Side-chain edits to a nanobody against a DUF2835 domain-containing protein

The target is a DUF2835 domain-containing protein from Gammaproteobacteria, possibly a single domain of it.

Target sequence: MRSFTFRVNISYQVFLQHYSGAASSAVVMTENGLKLQLPAVRLRPYLTQMGVRGRFQVAVDDNNKLTTLTKLSD

Starting nanobody, numbered sequentially along the chain: QVQLQESGGGLVQAGGSLRLSCAASGTISRIDVMGWYRQAPGKERELVASIWRDGLANYADSVKGRFTISRDNAKNTVYLQMNSLKPEDTAVYYCAVGVFSDYIGEDGKRYWGQGTQVTVSS

Here is the predicted structure of the unmutated complex.
């Protein structure tokens, strides 16, 4: 099991325009400098009128299946 | 794995209305996003509207206030109510559905309908 942390600041309009398409992925930069592609649907629970904002932790199993996505802080 | 059956296109006069439907079937457990795209002759395919499973909808600016997207999750069916149609809305309209990947580094899968012609005469 591996985990990564990343910070995002996606405005509400950008999320709707770029991540509401069928099967869309988000590319984020982890705090240790890696680009990480993850399914945009996993960010949907954190969307507010302020967009998707904050610091997040994502965990994956040995097959790169997402197990958790958690907001750590604003 | 996913079949899409579209209906509701046709010829209508400007100011008129049409309702498009698209039913998804096949071996799928969940459809996260459903939507409609359109392509006019000589133009790129563009998103018209999309709707998440929880009801969050997005619209192209050109159709806001005139078109309404809705979905019936029990029937895996998406609808597009098109009111106040203009000649500029003339296009082939494609249903699209998306199944997101569960894996990092992997794209989800998008499925397309065959398209239905909408023609708005002035």

All structures and outcomes here are computed predictions, and none comes from measurement.

Asp102→Leu + Glu106→Gln likely makes the nanobody a looser binder than the starting design. Both edits remove negative charge from CDR3, where Asp102 lies against target Lys65 and shares a backbone hydrogen bond with target Leu66, while Glu106 is peripheral. The variant has no reliable pose, so any electrostatic explanation is conjecture.

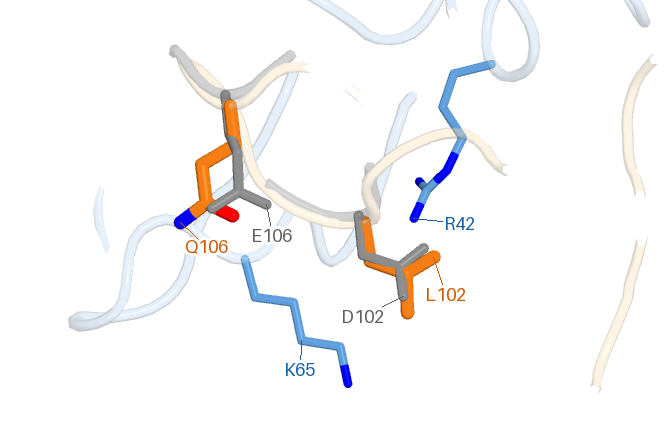
Asp102→Leu + Glu106→Gln near target Arg42 and Lys65, with old side chains gray, new ones orange and target residues blue. Dashes in these pictures mark polar contacts in a single prediction; the discussion ignores those that don't recur across predictions.

Val33→Ile + Leu56→Val + Phe100→Trp + Gly105→Ser shifts predicted binding very unfavorably. Val33 in CDR1 rests on target Ala22, Leu56 in CDR2 on target Leu16 and Arg44, and Phe100 in CDR3 on a patch including target Pro39 and Val41. The Gly105 backbone bonds to target Gln37. Three of these side chains grow and may crowd the interface, but no dependable pose confirms this.

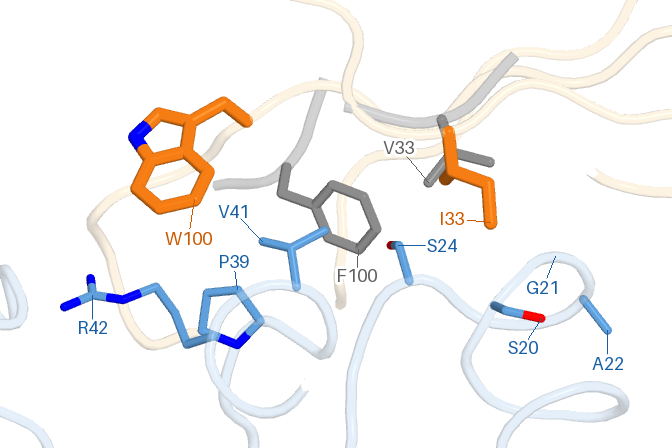
Phe100→Trp and Val33→Ile with target Ser20, Ala22, Pro39 and Val41.

Asp54→Ala + Ser101→Asn + Asp102→Gly + Tyr103→Arg reads as a large loss for predicted binding. Alanine cannot keep the salt bridge from CDR2 to target Arg44, and glycine may loosen CDR3 beside Tyr103, which lies along target Asn63, Asn64 and Lys65. The complex cannot be modelled with confidence, leaving the cause open.

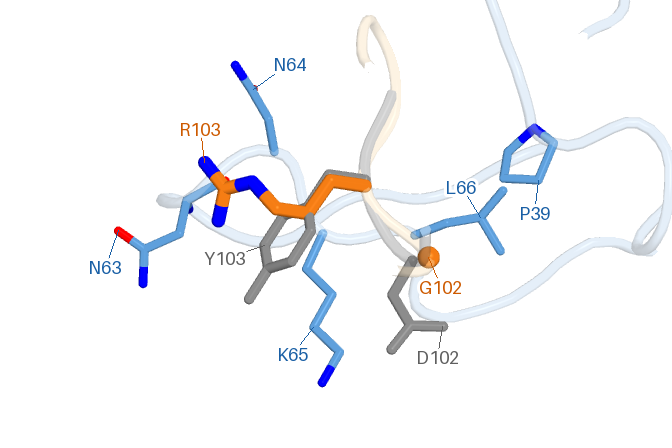
Tyr103→Arg and Asp102→Gly beside target Asn63, Asn64, Lys65 and Leu66.

Leu56→Tyr + Phe100→Leu likely makes a much looser binder. A bulky ring replaces the leucine against target Leu16 and Arg44, while a smaller side chain replaces the ring over target Pro39 and Val41. Either could spoil the fit, and no credible pose emerges.

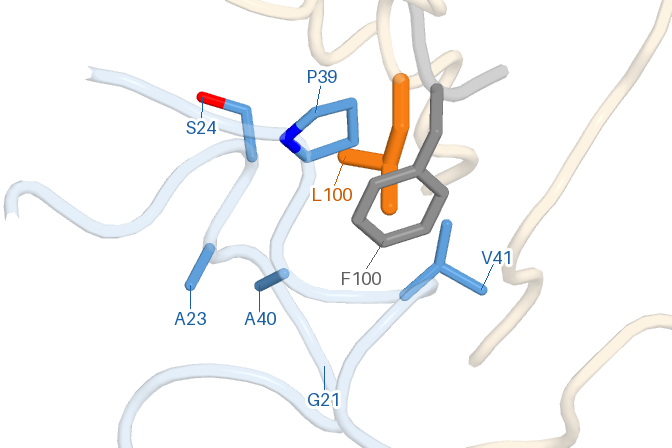
Phe100→Leu among target Ala23, Ser24, Pro39 and Val41.

Val99→Asn + Gly108→Arg, placed in CDR3, shifts computed binding unfavorably. Arg108 reaches target Ala23 and Pro39, and Asp102 gains a salt bridge to target Arg42. However, Phe100 loses target Ser24 and Pro39, and Ile104 loses target Leu36, suggesting that the new contacts displace useful packing.

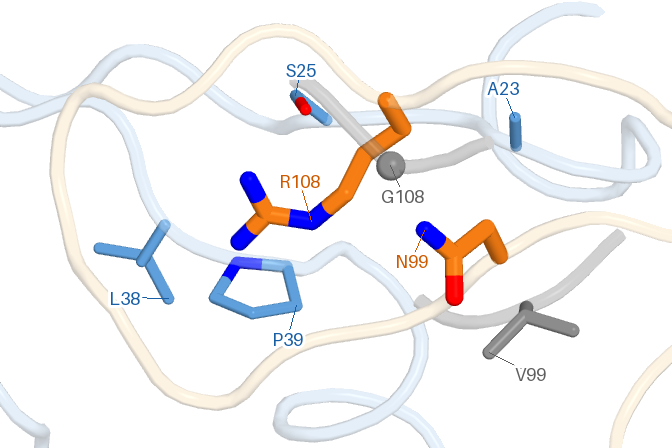
Gly108→Arg and Val99→Asn near target Ala23, Ser25 and Pro39.

Lys109→Arg + Arg110→Glu appears to be a non-event for predicted binding. At the end of CDR3, Glu110 lies against target Ala22 and Ala23 without the arginine's hydrogen bond to the Ala22 backbone, and two CDR1 contacts lapse. This edge seems to tolerate charge reversal, and the starting sequence remains the working design.

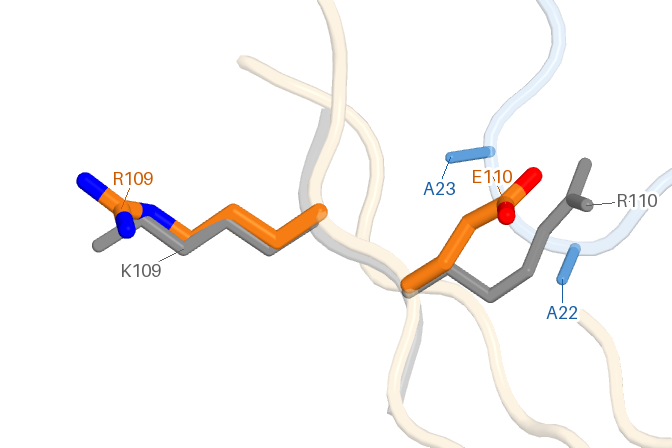
Arg110→Glu and Lys109→Arg beside target Ala22 and Ala23.

Leu56→Arg + Gly98→Ala likely leaves the nanobody far looser than the working design. Arginine would bring positive charge next to target Arg44, and alanine adds a methyl group where CDR3 skims target Ala22 and Ala23. Repulsion or crowding is plausible, though the pose is too uncertain to tell.

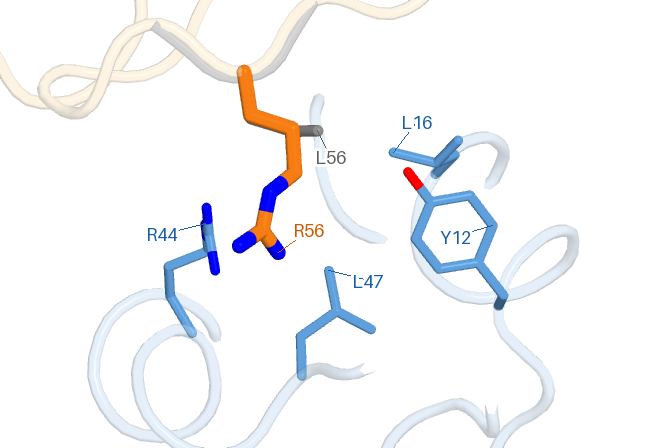
Leu56→Arg near target Leu16 and Arg44, with the variant laid onto the earlier design's pose.

Gly98→Tyr + Asp102→Tyr moves predicted binding in an unfavorable direction. Tyr98 meets target Gly21 and hydrogen-bonds to target Ser24, while Tyr102 turns from target Lys65 to Val41 and Arg42. Meanwhile the binder's Asp32 loses target Val41, and its Val33 and Trp52 change partners. The rings may gain their contacts by unseating neighbors.

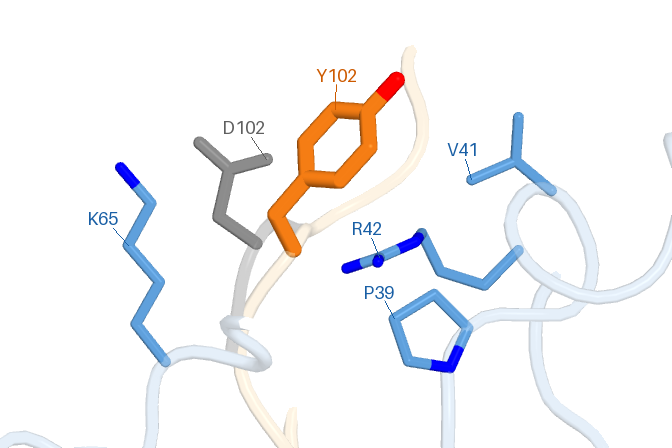
Asp102→Tyr with target Pro39, Val41, Arg42 and Lys65.

Asn58→Phe + Tyr103→Arg amounts to a predicted gain for binding. In CDR2, Phe58 gives up a hydrogen bond to the target Leu16 backbone but spreads across target Leu16, Gln17 and Ser20, plausibly burying more of this helix surface. Arg103 hydrogen-bonds to the backbone of target Asn63. Arginine here also appeared in the third step, so its earlier companions may explain that loss. Both edits enter the working design.

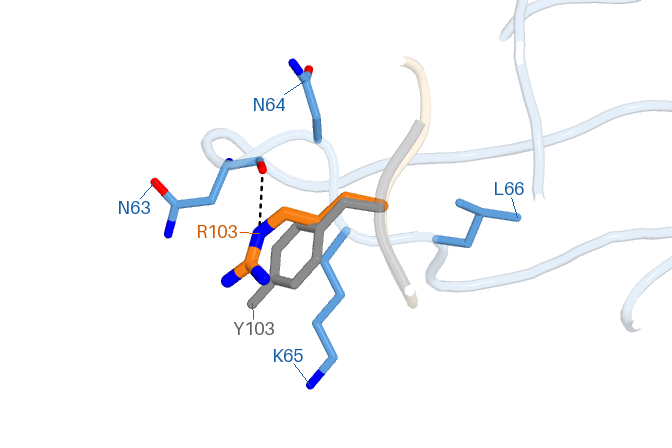
Tyr103→Arg beside target Asn63, Asn64, Lys65 and Leu66.

Val33→Thr + Trp52→Met + Gly98→Trp + Phe100→Gln likely loosens binding. In CDR2, Met52 keeps target Arg44 and reaches Tyr19, but loses the tryptophan's contacts with target Phe15 and Val41. Thr33 leaves target Ala22, and Gln100 leaves target Ala23 and Pro39. The nonpolar packing given up seems to outweigh what Trp98 gains at target Gly21 and Ser24.

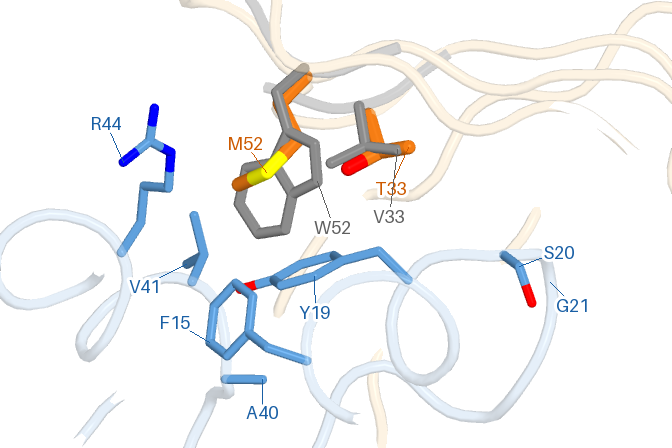
Trp52→Met and Val33→Thr near target Phe15, Tyr19, Val41 and Arg44.

Trp52→Phe + Phe100→Tyr + Ser101→Asn + Gly108→Pro shifts modelled binding favorably. Phe52 keeps a ring against target Phe15, Val41 and Arg44 and adds Ser20. Tyr100 covers less of the target, and Asn101 stays marginal. Pro108 settles on target Ala23 and may stiffen CDR3, while Asp102 forms a salt bridge with target Arg42. The credit cannot be divided, and all four edits are carried forward.

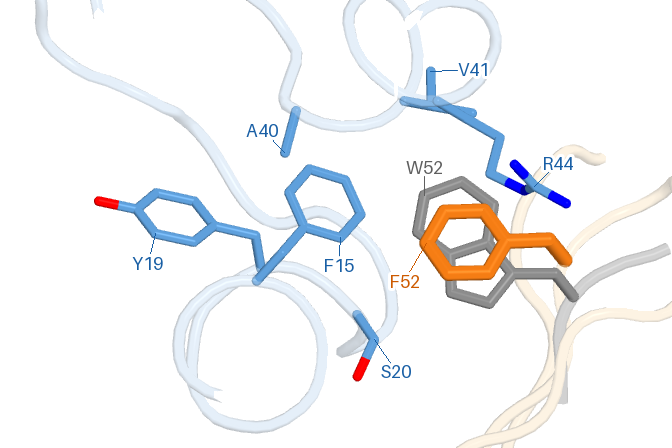
Trp52→Phe among target Phe15, Ser20, Val41 and Arg44.

Tyr100→Arg + Ile104→Val comes out as a gain for predicted binding. Arg100 only grazes the target, giving up the tyrosine's packing on target Pro39 and Val41. Val104 keeps target Leu36, Val60 and the backbone bond with Asn64, and adds Leu66. The binder's Pro108 now reaches target Pro39, and its Asp107 hydrogen-bonds to target Ser25, so CDR3 may be seating more closely. Both edits join the working design.

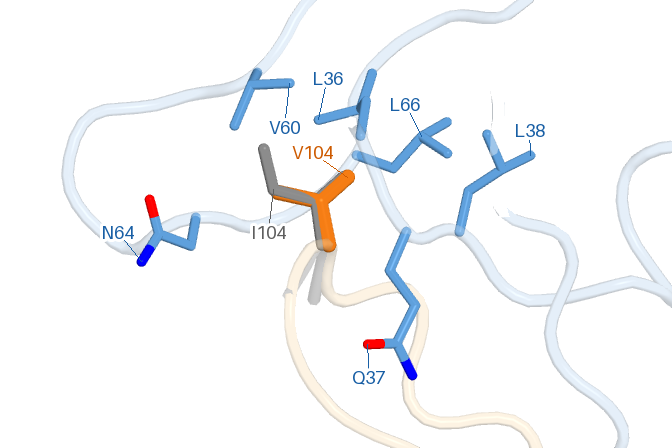
Ile104→Val among target Leu36, Val60, Asn64 and Leu66.

Phe52→Leu + Phe58→Thr + Arg100→Ile + Glu106→Asp likely makes a far looser binder. Leu52 loses target Phe15 and Ser20, Thr58 loses target Gln17, and Val104 slips off target Leu66. New hydrogen bonds from Thr58 and Asp106, and Ile100's packing on target Pro39 and Val41, apparently cannot make up for losing both CDR2 rings.

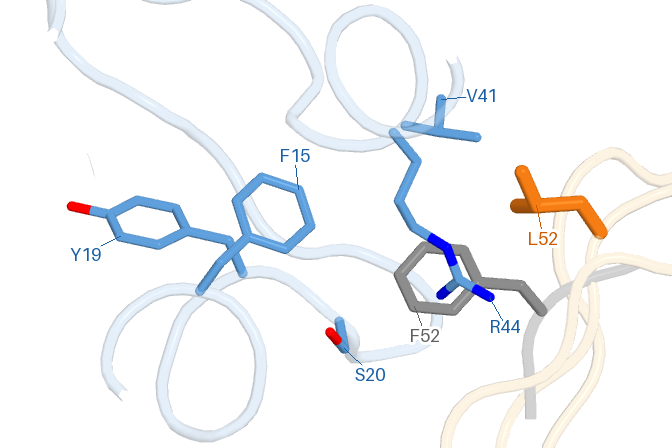
Phe52→Leu with target Phe15, Ser20, Val41 and Arg44.

Phe52→Trp + Phe58→Ser + Arg100→Tyr + Arg103→Tyr turns predicted binding sharply for the worse. Trp52 and Ser58 hydrogen-bond to target Ser20 and Leu16 respectively, but position 58 loses target Gln17. Tyr103 lacks the bond to target Asn63, and the contacts gained by Asp107 and Pro108 in the previous working-design update disappear. These changes only partly explain so large a decline.

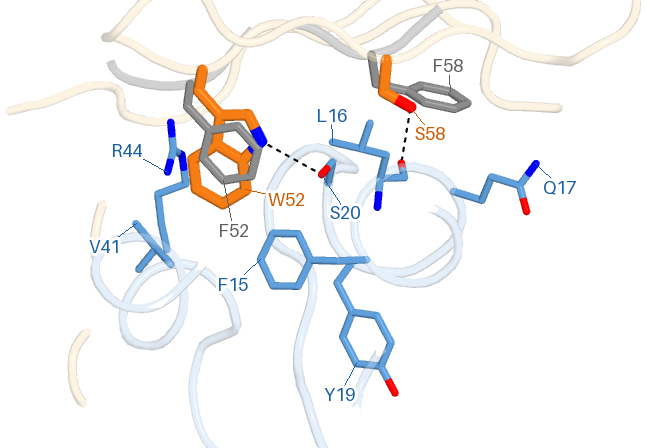
Phe52→Trp and Phe58→Ser near target Phe15, Leu16, Gln17 and Ser20.

Phe58→Gln + Ala96→Ile + Arg103→Glu + Val104→Glu registers as a heavy loss for computed binding. The nanobody adopts a different pose, with Gln58 against target Tyr12 and with Ile96 and Glu103 making no lasting contact. Glu104 leaves target Leu36, Val60 and Leu66 for a salt bridge with target Arg42, probably because charge suits that nonpolar pocket poorly.

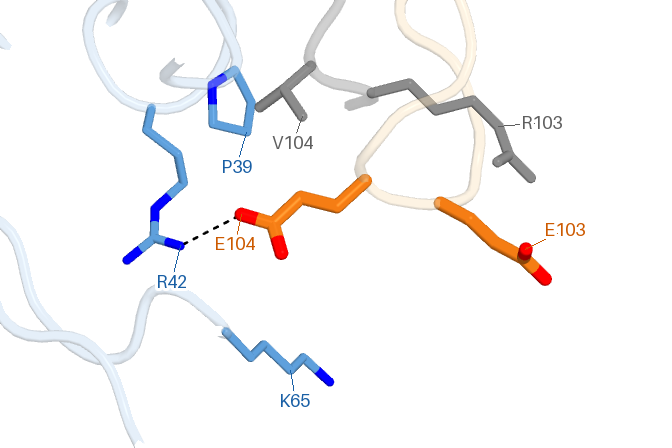
Val104→Glu and Arg103→Glu near target Pro39, Arg42 and Lys65, with the old binder laid onto the new pose.

Phe58→Tyr + Val104→Ser + Glu106→Thr + Lys109→Val likely makes binding much looser. Serine offers little to the nonpolar pocket around target Leu36 and Val60, and tyrosine adds a hydroxyl near target Leu16 and Gln17. The other two positions are peripheral. The serine is a reasonable suspect, but there is no trustworthy pose to examine.

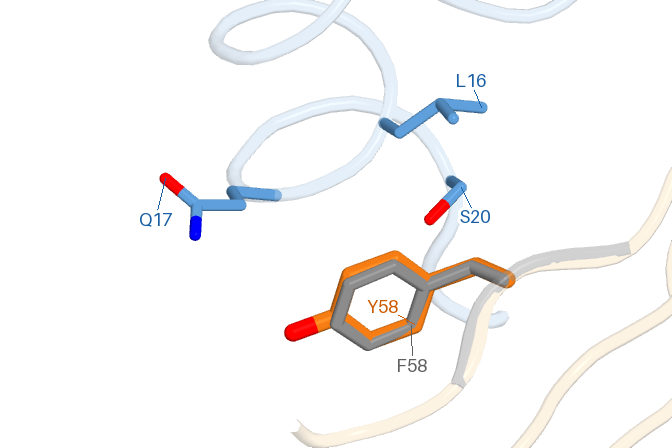
Phe58→Tyr near target Leu16, Gln17 and Ser20, with the variant laid onto the earlier design's pose.

Asp32→Asn + Leu56→Phe + Phe58→Gly + Asp102→Ser shifts predicted binding strongly against the nanobody. Asn32 keeps target Val41, and Phe56 extends to target Tyr12 and Leu47. Yet Gly58 hardly reaches target Leu16, Ser102 cannot form the salt bridge to target Arg42, and Asp107 and Arg110 each lose a hydrogen bond. The wider packing at position 56 does not seem to compensate.

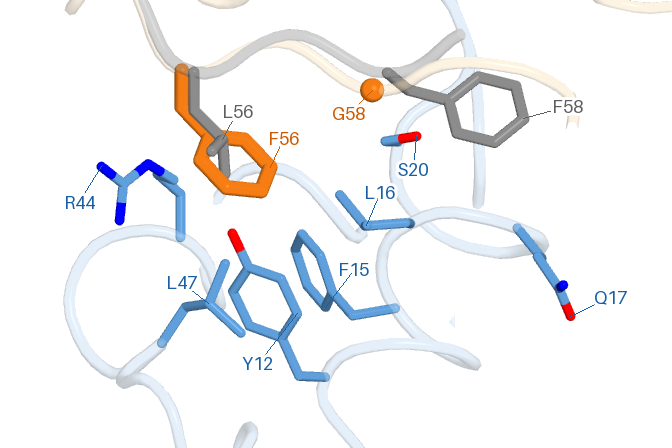
Leu56→Phe and Phe58→Gly with target Tyr12, Leu16, Gln17, Arg44 and Leu47.

The best design is the one reached in the twelfth step, which has a confidently modelled interface and is predicted to bind far better than the start. It carries Trp52→Phe + Asn58→Phe + Phe100→Arg + Ser101→Asn + Tyr103→Arg + Ile104→Val + Gly108→Pro.

Final sequence: QVQLQESGGGLVQAGGSLRLSCAASGTISRIDVMGWYRQAPGKERELVASIFRDGLAFYADSVKGRFTISRDNAKNTVYLQMNSLKPEDTAVYYCAVGVRNDRVGEDPKRYWGQGTQVTVSS

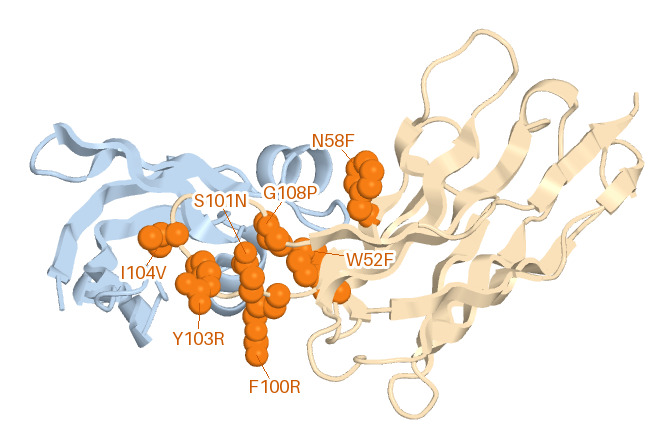
The whole final complex, with the target pale blue, the binder pale orange and side chains that differ from the start as orange spheres.

Because every step combines edits, preferences at single positions are inferences. In CDR2, the predictions favor phenylalanine at 52, against target Phe15 and Val41, and at 58, against target Leu16 and Gln17. Between them they favor keeping Asp54 paired with target Arg44, and Leu56 against target Leu16. In CDR3 they favor a compact nonpolar residue at 104, among target Leu36, Val60 and Leu66, supported by backbone hydrogen bonds from positions 102, 104 and 105. The favored surroundings are an acid at 102 for target Arg42, arginine at 103 for the target Asn63 backbone, Asp107 for target Ser25 and Gln37, and proline at 108 on target Ala23 and Pro39. Position 100 need not be aromatic, and 109 and 110 appear tolerant.

The predictions argue against polar or charged side chains at 104, any side chain at Gly98, and the tested replacements of Leu56, Asp102 and either CDR2 phenylalanine. They also disfavor gaining new contacts at the expense of established packing.